# Mutating a nanobody against a bacterial GAF domain protein

The target was a bacterial protein containing a GAF domain, a fold often used to sense small molecules.

Target sequence: MTVYERDYQAVAMALAEVRGNRHRRMGEVCDVLWRFFRDEGVSWVGFYEKDDEADQMSLVCSRNKPACSPIELRGVCGMCWKKKRSIIVNDVHNLGEHYIACDPKDKSEIVLPMFESDGSCYGVLDLDSHDRNAFYEHDVIELRRLMESTAISWPSSHIPALIY

Starting nanobody sequence: ELQLVESGGGLVQAGGSLTVSCAASGDSVSNYRMGWSRQAPGKERELVAEILRVGFTFYADTVKGRFTISRDNAKNTLYLQMNSLKPEDTAMYYCAATSSYPVDYYEHWGQGTQVTVSG

The two are predicted to dock like this:
Amino acid sequence: MTVYERDYQAVAMALAEVRGNRHRRMGEVCDVLWRFFRDEGVSWVGFYEKDDEADQMSLVCSRNKPACSPIELRGVCGMCWKKKRSIIVNDVHNLGEHYIACDPKDKSEIVLPMFESDGSCYGVLDLDSHDRNAFYEHDVIELRRLMESTAISWPSSHIPALIY
Amino acid sequence: ELQLVESGGGLVQAGGSLTVSCAASGDSVSNYRMGWSRQAPGKERELVAEILRVGFTFYADTVKGRFTISRDNAKNTLYLQMNSLKPEDTAMYYCAATSSYPVDYYEHWGQGTQVTVSG
């Protein structure tokens, strides 16, 4: 069993000068997370936003392939958005009807909610792995801090992830 | 609309050095993730170097330590310095850029510049 040790300090330093609107910041975060973690068990990284007038989410940016858009709210990203809570999926086979097969090689996943200043969730950060058990609560803590420091998400209280 | 024009290719002996350039117009290179790809006859295109908007650089294993990507925002130009060249580096070299989301590919491409390494 591989345990990934991800250097979030290096990622934070690489993003210290990030600027521009939120979508540009998301793209720069995707680029850095992908380049730093593609050899640390991350097979895909992307941001989704909830569509205003449809029960679906649309991809804002991502790195690696395949990339699916739009996606249904019944999947893990939709659950994260509805519950306003981070989710760690240790094995996608634990998801039952919430499983959405975009990349059939994906085995585990981590999803974080992104917040507006009023506390509403507008979207999610999603990372996939081709390995089982690739994501940990430490990743939730560090990714949440990163989303706040890059101004992609407003600060929120830490709540432990839902585990699947 | 971003336009990219490569230059600086040519014939060079093995062990030699060459710099290829990519002049951009229509927009600032600072708005783009940019890279150099190469394609030898009969082979698939290979991304050899990438520079992120925040300035970090990444290289294919086949060129690490020999090639350096850089960007000059004032001249609106991307560079690839190629040292210790090998016959295997012979290829058409393409400059590429993207700012579009959500994509994991380059949307803007130059015409390419030929690099031929002899000996």
């Amino acid at each position: 069993m591989t345990v990934y040790e991800r250097d979030y300090q290096a990622v934070a330093m690489a993003l210290a000068e990030v600027r521009g609107n939120r979508h540009r910041r998301m793209g720069e975060v995707c680029d850095v997370l992908w380049r730093f973690f593609r050899d640390e068990g991350v097979s895909w990284v992307g941001f989704y936003e909830k569509d205003d007038e449809a029960d679906q989410m649309s991809l804002v940016c991502s790195r690696n392939k395949p990339a699916c858009s739009p996606i249904e709210l019944r999947g893990v990203c939709g659950m994260c958005w509805k519950k306003k809570r981070s989710i760690i999926v240790n094995d996608v086979h634990n998801l039952g009807e919430h499983y959405i097969a975009c990349d059939p090689k994906d085995k585990s996943e981590i999803v974080l909610p992104m917040f507006e200043s009023d506390g509403s969730c507008y979207g999610v950060l999603d990372l996939d792995s081709h390995d089982r058990n690739a994501f940990y609560e430490h990743d939730v803590i560090e990714l949440r801090r990163l989303m706040e420091s890059t101004a992609i998400s407003w600060p929120s209280s830490h709540i432990p992830a839902l585990i699947y | 609309e971003l336009q990219l024009v490569e230059s600086g290719g040519g014939l060079v002996q093995a062990g030699g050095s060459l710099t290829v350039s990519c002049a951009a117009s229509g927009d600032s290179v600072s708005n783009y993730r940019m890279g150099w790809s190469r394609q030898a006859p009969g082979k698939e295109r290979e991304l050899v170097a990438e520079i992120l908007r925040v300035g970090f650089t990444f290289y294919a294993d086949t060129v690490k330590g020999r090639f350096t990507i850089s960007r000059d925002n004032a001249k609106n130009t991307l560079y690839l310095q190629m040292n210790s060249l090998k016959p295997e580096d012979t290829a058409m070299y393409y400059c590429a850029a993207t700012s579009s989301y959500p994509v994991d590919y380059y949307e803007h491409w130059g015409q390419g510049t030929q690099v031929t390494v002899s000996g």

Residues are numbered sequentially along each chain, without an antibody numbering scheme. The site on the target had a helical part, where charged R24, E28, D31 and R35 lay beside nonpolar A14, V32 and F36. Next to it, a strand ran from L59 to R63 and led into a loop at N64 and K65.

Each mutant was made from the running best and compared with it. All structures, and every judgment of how a mutation affected binding, came from computation rather than experiment.

## S30D/Y101N

S30D in CDR1 and Y101N in CDR3 together increased predicted affinity over the starting design. Position 30 kept its backbone hydrogen bond to target R24, a bond that needs no particular side chain. Y101 had rested against target G27 and C61, whereas the smaller asparagine packed only against C61. Aspartate may have suited the positive charge of R24, but neither mutation could be credited alone. Both were carried forward.

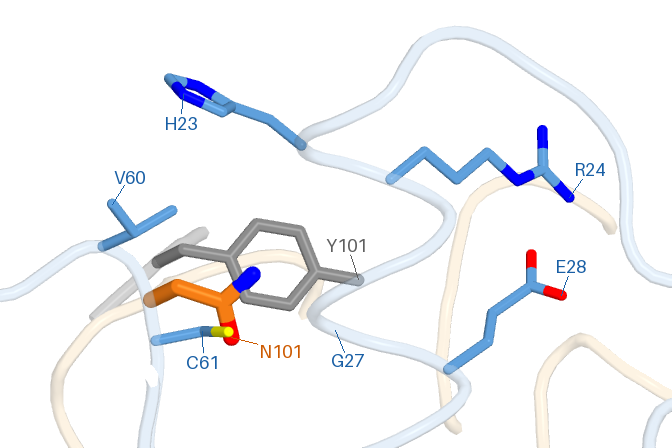
Y101N near target G27, V60 and C61, with the old side chain in gray, the new one in orange and target residues in blue. These views use one predicted model apiece and draw its polar contacts as dashes; the text goes by what most predictions agree on, which may be fewer bonds.

## F56V/F58R

With F56V/F58R in CDR2, predicted binding was greatly reduced. F56 had packed against target F36, and F58 against target R35, but the mutant could not be placed reliably on the target. Valine offers less nonpolar surface, and arginine would bring a positive charge toward R35, so either could have contributed.

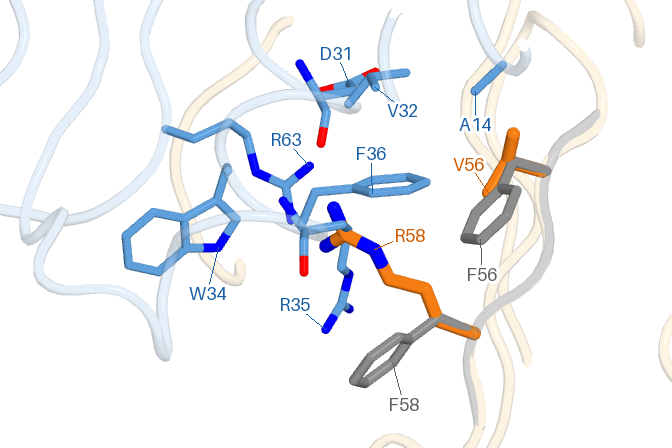
F56V/F58R laid onto the earlier design's pose, near target A14, R35 and F36.

## E50L

The CDR2 mutant E50L scored far below the running best. E50 had formed salt bridges with target R35 and R63, linking the helical part of the site to the strand. No dependable binding arrangement emerged with leucine, probably because a nonpolar side chain could not balance those arginines.

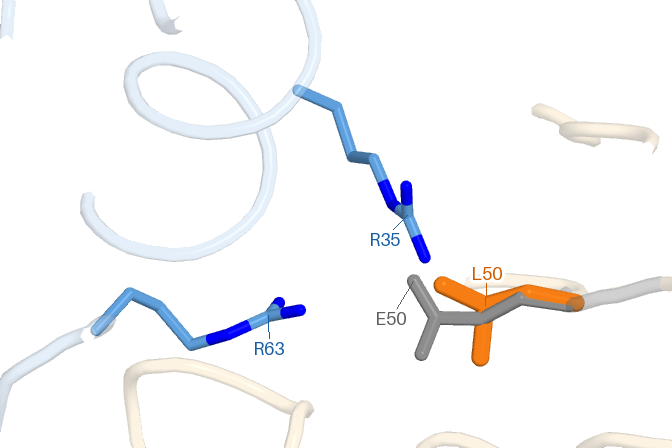
E50L superimposed on the earlier design's pose, beside target R35 and R63.

## R53K/V54Y

Changing two CDR2 neighbors, R53K/V54Y, sharply decreased predicted affinity. R53 had made a salt bridge with target D31 and a hydrogen bond to the backbone of target G27, and both binder residues had lain against target E28. The mutant's position was uncertain. Lysine keeps the charge but lacks arginine's spread of hydrogen bond donors, and tyrosine may have been too bulky.

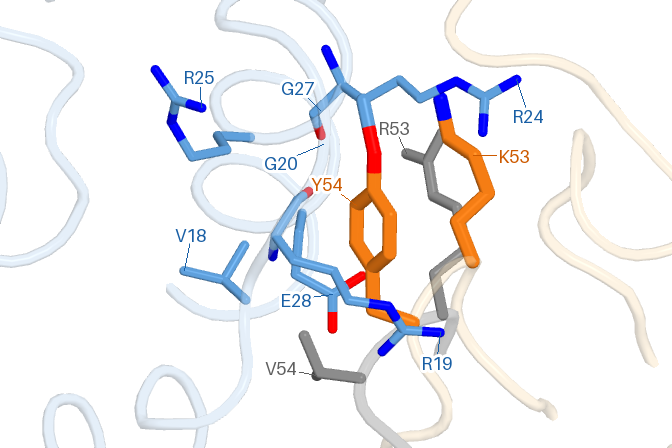
R53K/V54Y among target V18, R24, G27 and E28.

## D30R/L52Y

D30R/L52Y, spanning CDR1 and CDR2, left predicted binding much reduced. D30 had bonded through its backbone to target R24, while L52 had sat against target D31 and V32. Without a trustworthy model of the new complex, repulsion between the new arginine and R24 and crowding by the tyrosine both remained possible.

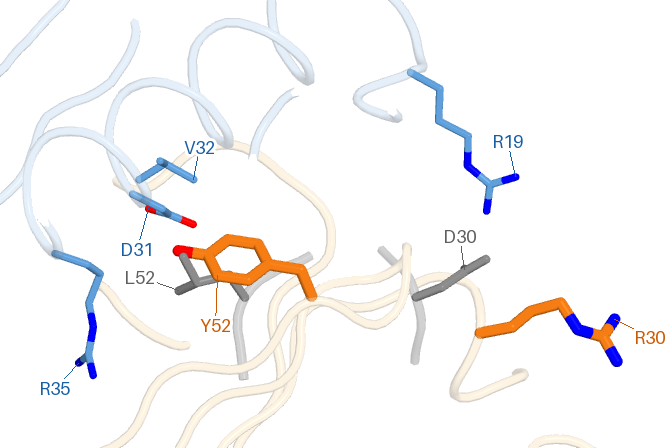
D30R/L52Y with target R19, D31, V32 and R35.

## F58D

F58D scored below the running best. Aspartate still touched target R35 and added a salt bridge with target R38, and the backbone of binder T57 gained a hydrogen bond to R35. However, binder E50 lost its salt bridge with R35, and binder R53 came against the like-charged target R24. The new bonds apparently did not make up for these shifts and the missing ring.

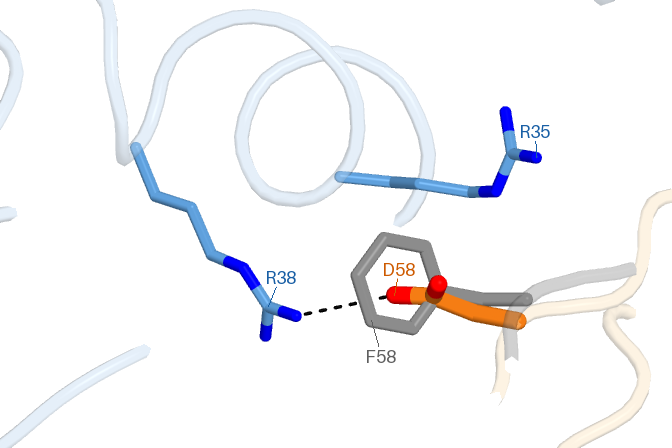
F58D beside target R35 and R38.

## D104Y

D104Y in CDR3 produced a large decrease in predicted affinity. Aspartate had formed a salt bridge with target R63 and a hydrogen bond to the backbone of target N64. Tyrosine lost both, although it kept packing against those residues and reached target K65 and A67 too. Touching more of the target seemed a poor substitute for specific polar bonds.

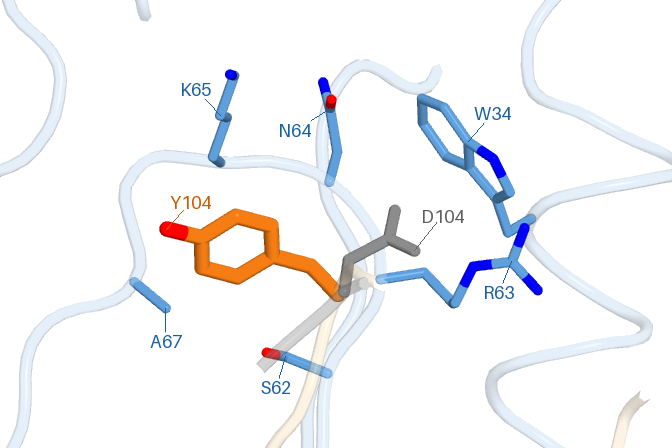
D104Y alongside target R63, N64, K65 and A67.

## N101K

With N101K, predicted binding was reduced. Asparagine had packed against target C61, whereas lysine only grazed target V60 and C61. The long, charged side chain probably settled less well against the strand.

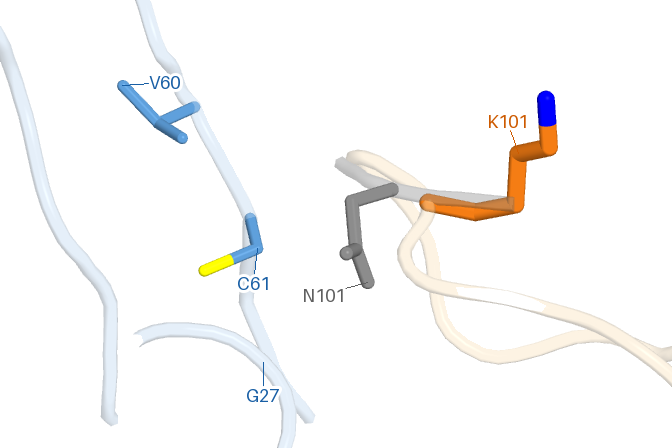
N101K near target G27, V60 and C61.

## D30W/R53N

The pair D30W/R53N scored far below the running best, and no convincing complex was found. Asparagine is neutral and short, so it could not reproduce the salt bridge from R53 to target D31 and might not have reached target G27. Tryptophan also added bulk where the binder's backbone had met target R24, and the two effects could not be separated.

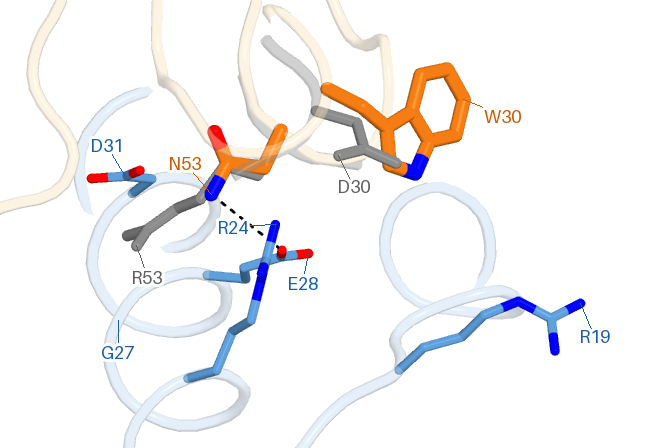
D30W/R53N with target R24, G27, E28 and D31.

## N31Y

N31Y in CDR1 decreased predicted affinity. The binder's asparagine had hydrogen bonded to target R24, which tyrosine merely brushed. Binder R53 also ended up near that arginine's positive charge. The lost hydrogen bond was the simplest likely explanation.

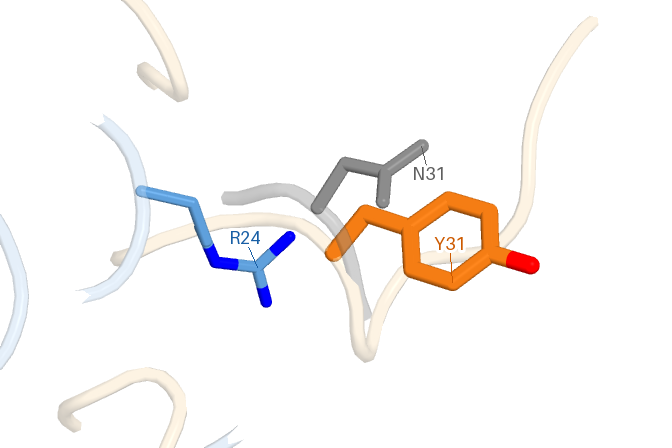
N31Y next to target R24.

## R33Y/N101D

When R33Y in CDR1 was combined with N101D, predicted binding was severely reduced. Binder R33 had formed a salt bridge with target D31 while lying against the like-charged target R63, and N101 had contacted target C61. The mutant had no reliable placement. Losing the salt bridge may have outweighed any relief from repulsion, though N101D could also have contributed.

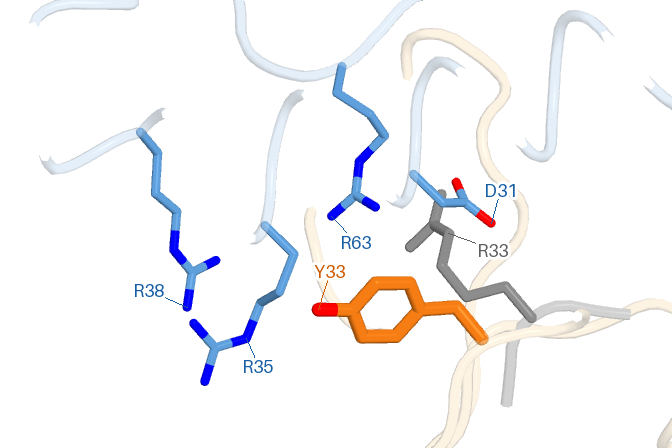
R33Y among target D31, R35, R38 and R63.

## D30S/N101D

D30S/N101D, which restored the original serine at position 30, scored below the running best. The backbone hydrogen bond to target R24 persisted, but D101 only skimmed target V60 and C61, where asparagine had packed against C61. This resembled N101K and suggested that charge of either sign fitted poorly there, although removing D30 may have mattered as well.

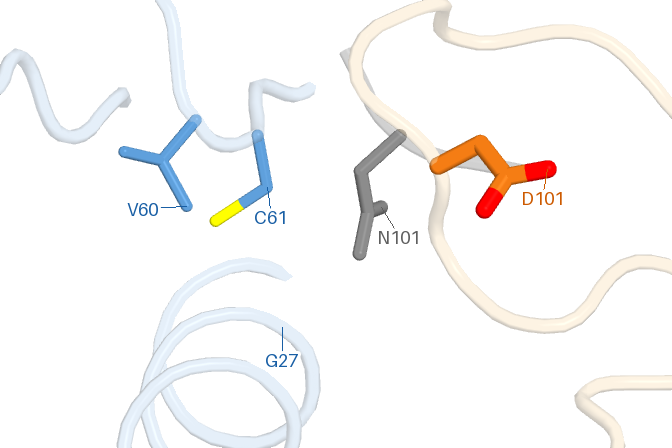
N101D close to target G27, V60 and C61.

## D104E

Lengthening an acidic side chain with D104E decreased predicted affinity. Glutamate preserved the salt bridge with target R63 and the hydrogen bond to the backbone of target N64. It no longer packed against N64, however, and binder R53 drew near target R24. Taken with D104Y, this suggested that length mattered as well as charge.

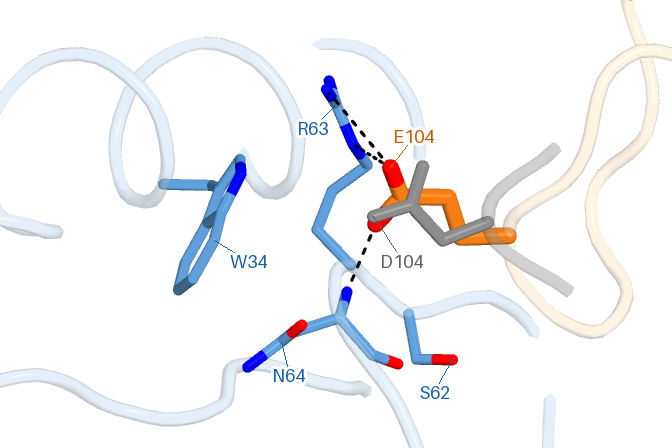
D104E with target W34, S62, R63 and N64.

## L52N/F56Y

For L52N/F56Y, predicted binding was greatly reduced. L52 had covered target D31 and V32, and F56 had leaned on target F36, but the mutant's contacts could not be established. Both mutations added polarity opposite a largely nonpolar patch, which plausibly made them costlier to bury.

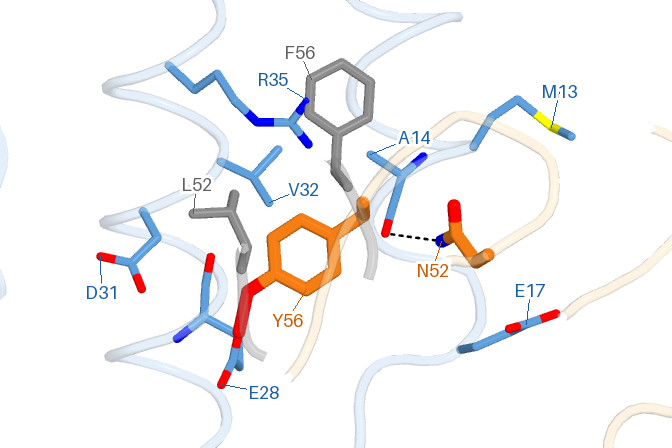
L52N/F56Y near target A14, D31, V32 and R35.

## R53F/V54K

R53F/V54K scored far below the running best and gave no well-defined complex. Phenylalanine could supply neither arginine's salt bridge with target D31 nor its hydrogen bond to target G27. Lysine might have paired with target E28, which V54 had touched, but a positive charge one position along evidently did not rescue this mutant.

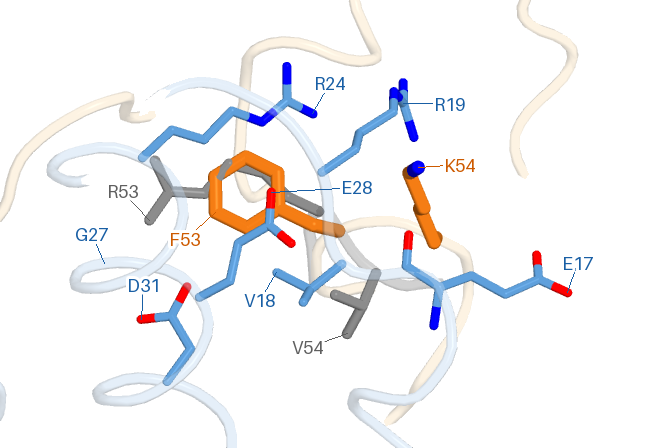
R53F/V54K overlaid on the earlier design's pose, with target V18, G27, E28 and D31.

## P102L

P102L in CDR3 improved predicted binding. Proline had packed against target L59 and C61, and leucine extended this to target V60. Binder N101 gained a hydrogen bond to the backbone of target H23, while binder R53 came against the like-charged target R24. Position 102 lost its backbone hydrogen bond to target S62, and binder E50 lost its salt bridge with target R63. Fuller nonpolar coverage of the strand, perhaps helped by a freer backbone, seemed to outweigh those losses. This mutant became the running best.

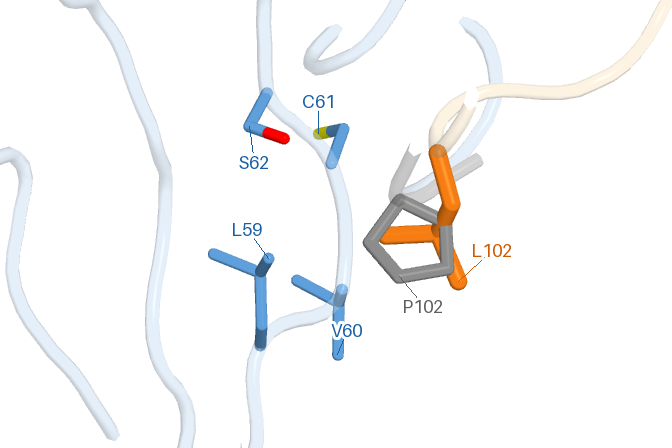
P102L against target L59, V60, C61 and S62.

## E50N

E50N caused a steep decrease in predicted affinity. In the running best, E50 retained its salt bridge with target R35, and with asparagine the binder could not be positioned with confidence. Since polar asparagine and nonpolar leucine both fared badly, the negative charge was probably what counted.

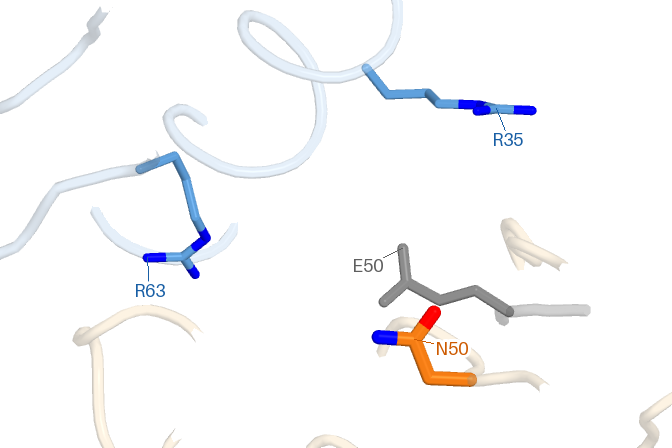
E50N beside target R35 and R63.

## S99N/Y105D

The CDR3 pair S99N/Y105D scored above the running best. Neither original residue had made a lasting contact with the target, and N99 made none either. D105, however, formed a salt bridge with target K65, while binder R53 stopped packing against target R24. The new charge pair was the likeliest explanation, though Y105D was not tested alone. Both mutations were kept.

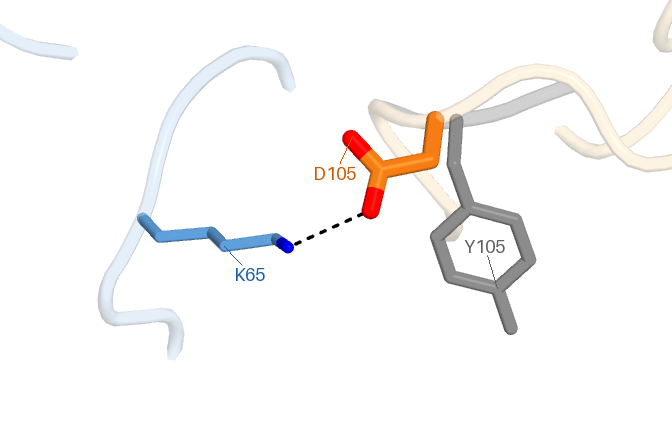
Y105D next to target K65.

## The resulting design

The overall best design carried S30D/S99N/Y101N/P102L/Y105D. It scored far above the starting nanobody, and its interface was predicted with moderate confidence.

Final sequence: ELQLVESGGGLVQAGGSLTVSCAASGDSVDNYRMGWSRQAPGKERELVAEILRVGFTFYADTVKGRFTISRDNAKNTLYLQMNSLKPEDTAMYYCAATNSNLVDDYEHWGQGTQVTVSG

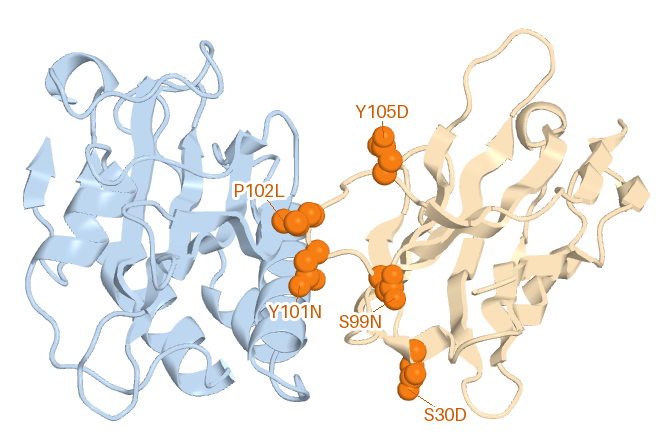
The whole final complex, with the target in pale blue, the binder in pale orange and side chains that differ from the start as orange spheres.

## What this target wants from a binder

The predictions favored acidic binder residues facing the target's basic ones: E50 opposite R35, D104 opposite R63 and, less certainly, D105 opposite K65. Single mutations supported a negative charge at position 50 and aspartate in particular at 104. Binder R33 and R53 supplied the reverse pairing with target D31. Every mutant replacing either scored far lower, although each carried a second mutation.

Along the target's L59 to C61 stretch, the predictions favored leucine at binder position 102 and a small, neutral asparagine at 101. On the helical part, they favored keeping binder N31 for its hydrogen bond to target R24, and nonpolar L52, V54, F56 and F58 for packing around target E28, V32, R35 and F36. Of those four, only F58 was tested alone.

The changes to avoid, by these predictions, were neutralizing the salt bridge partners, placing a charge at position 101, and making the nonpolar CDR2 residues more polar. An added contact did not guarantee higher predicted affinity, as F58D and D104Y showed, so each gain had to be weighed against what it displaced.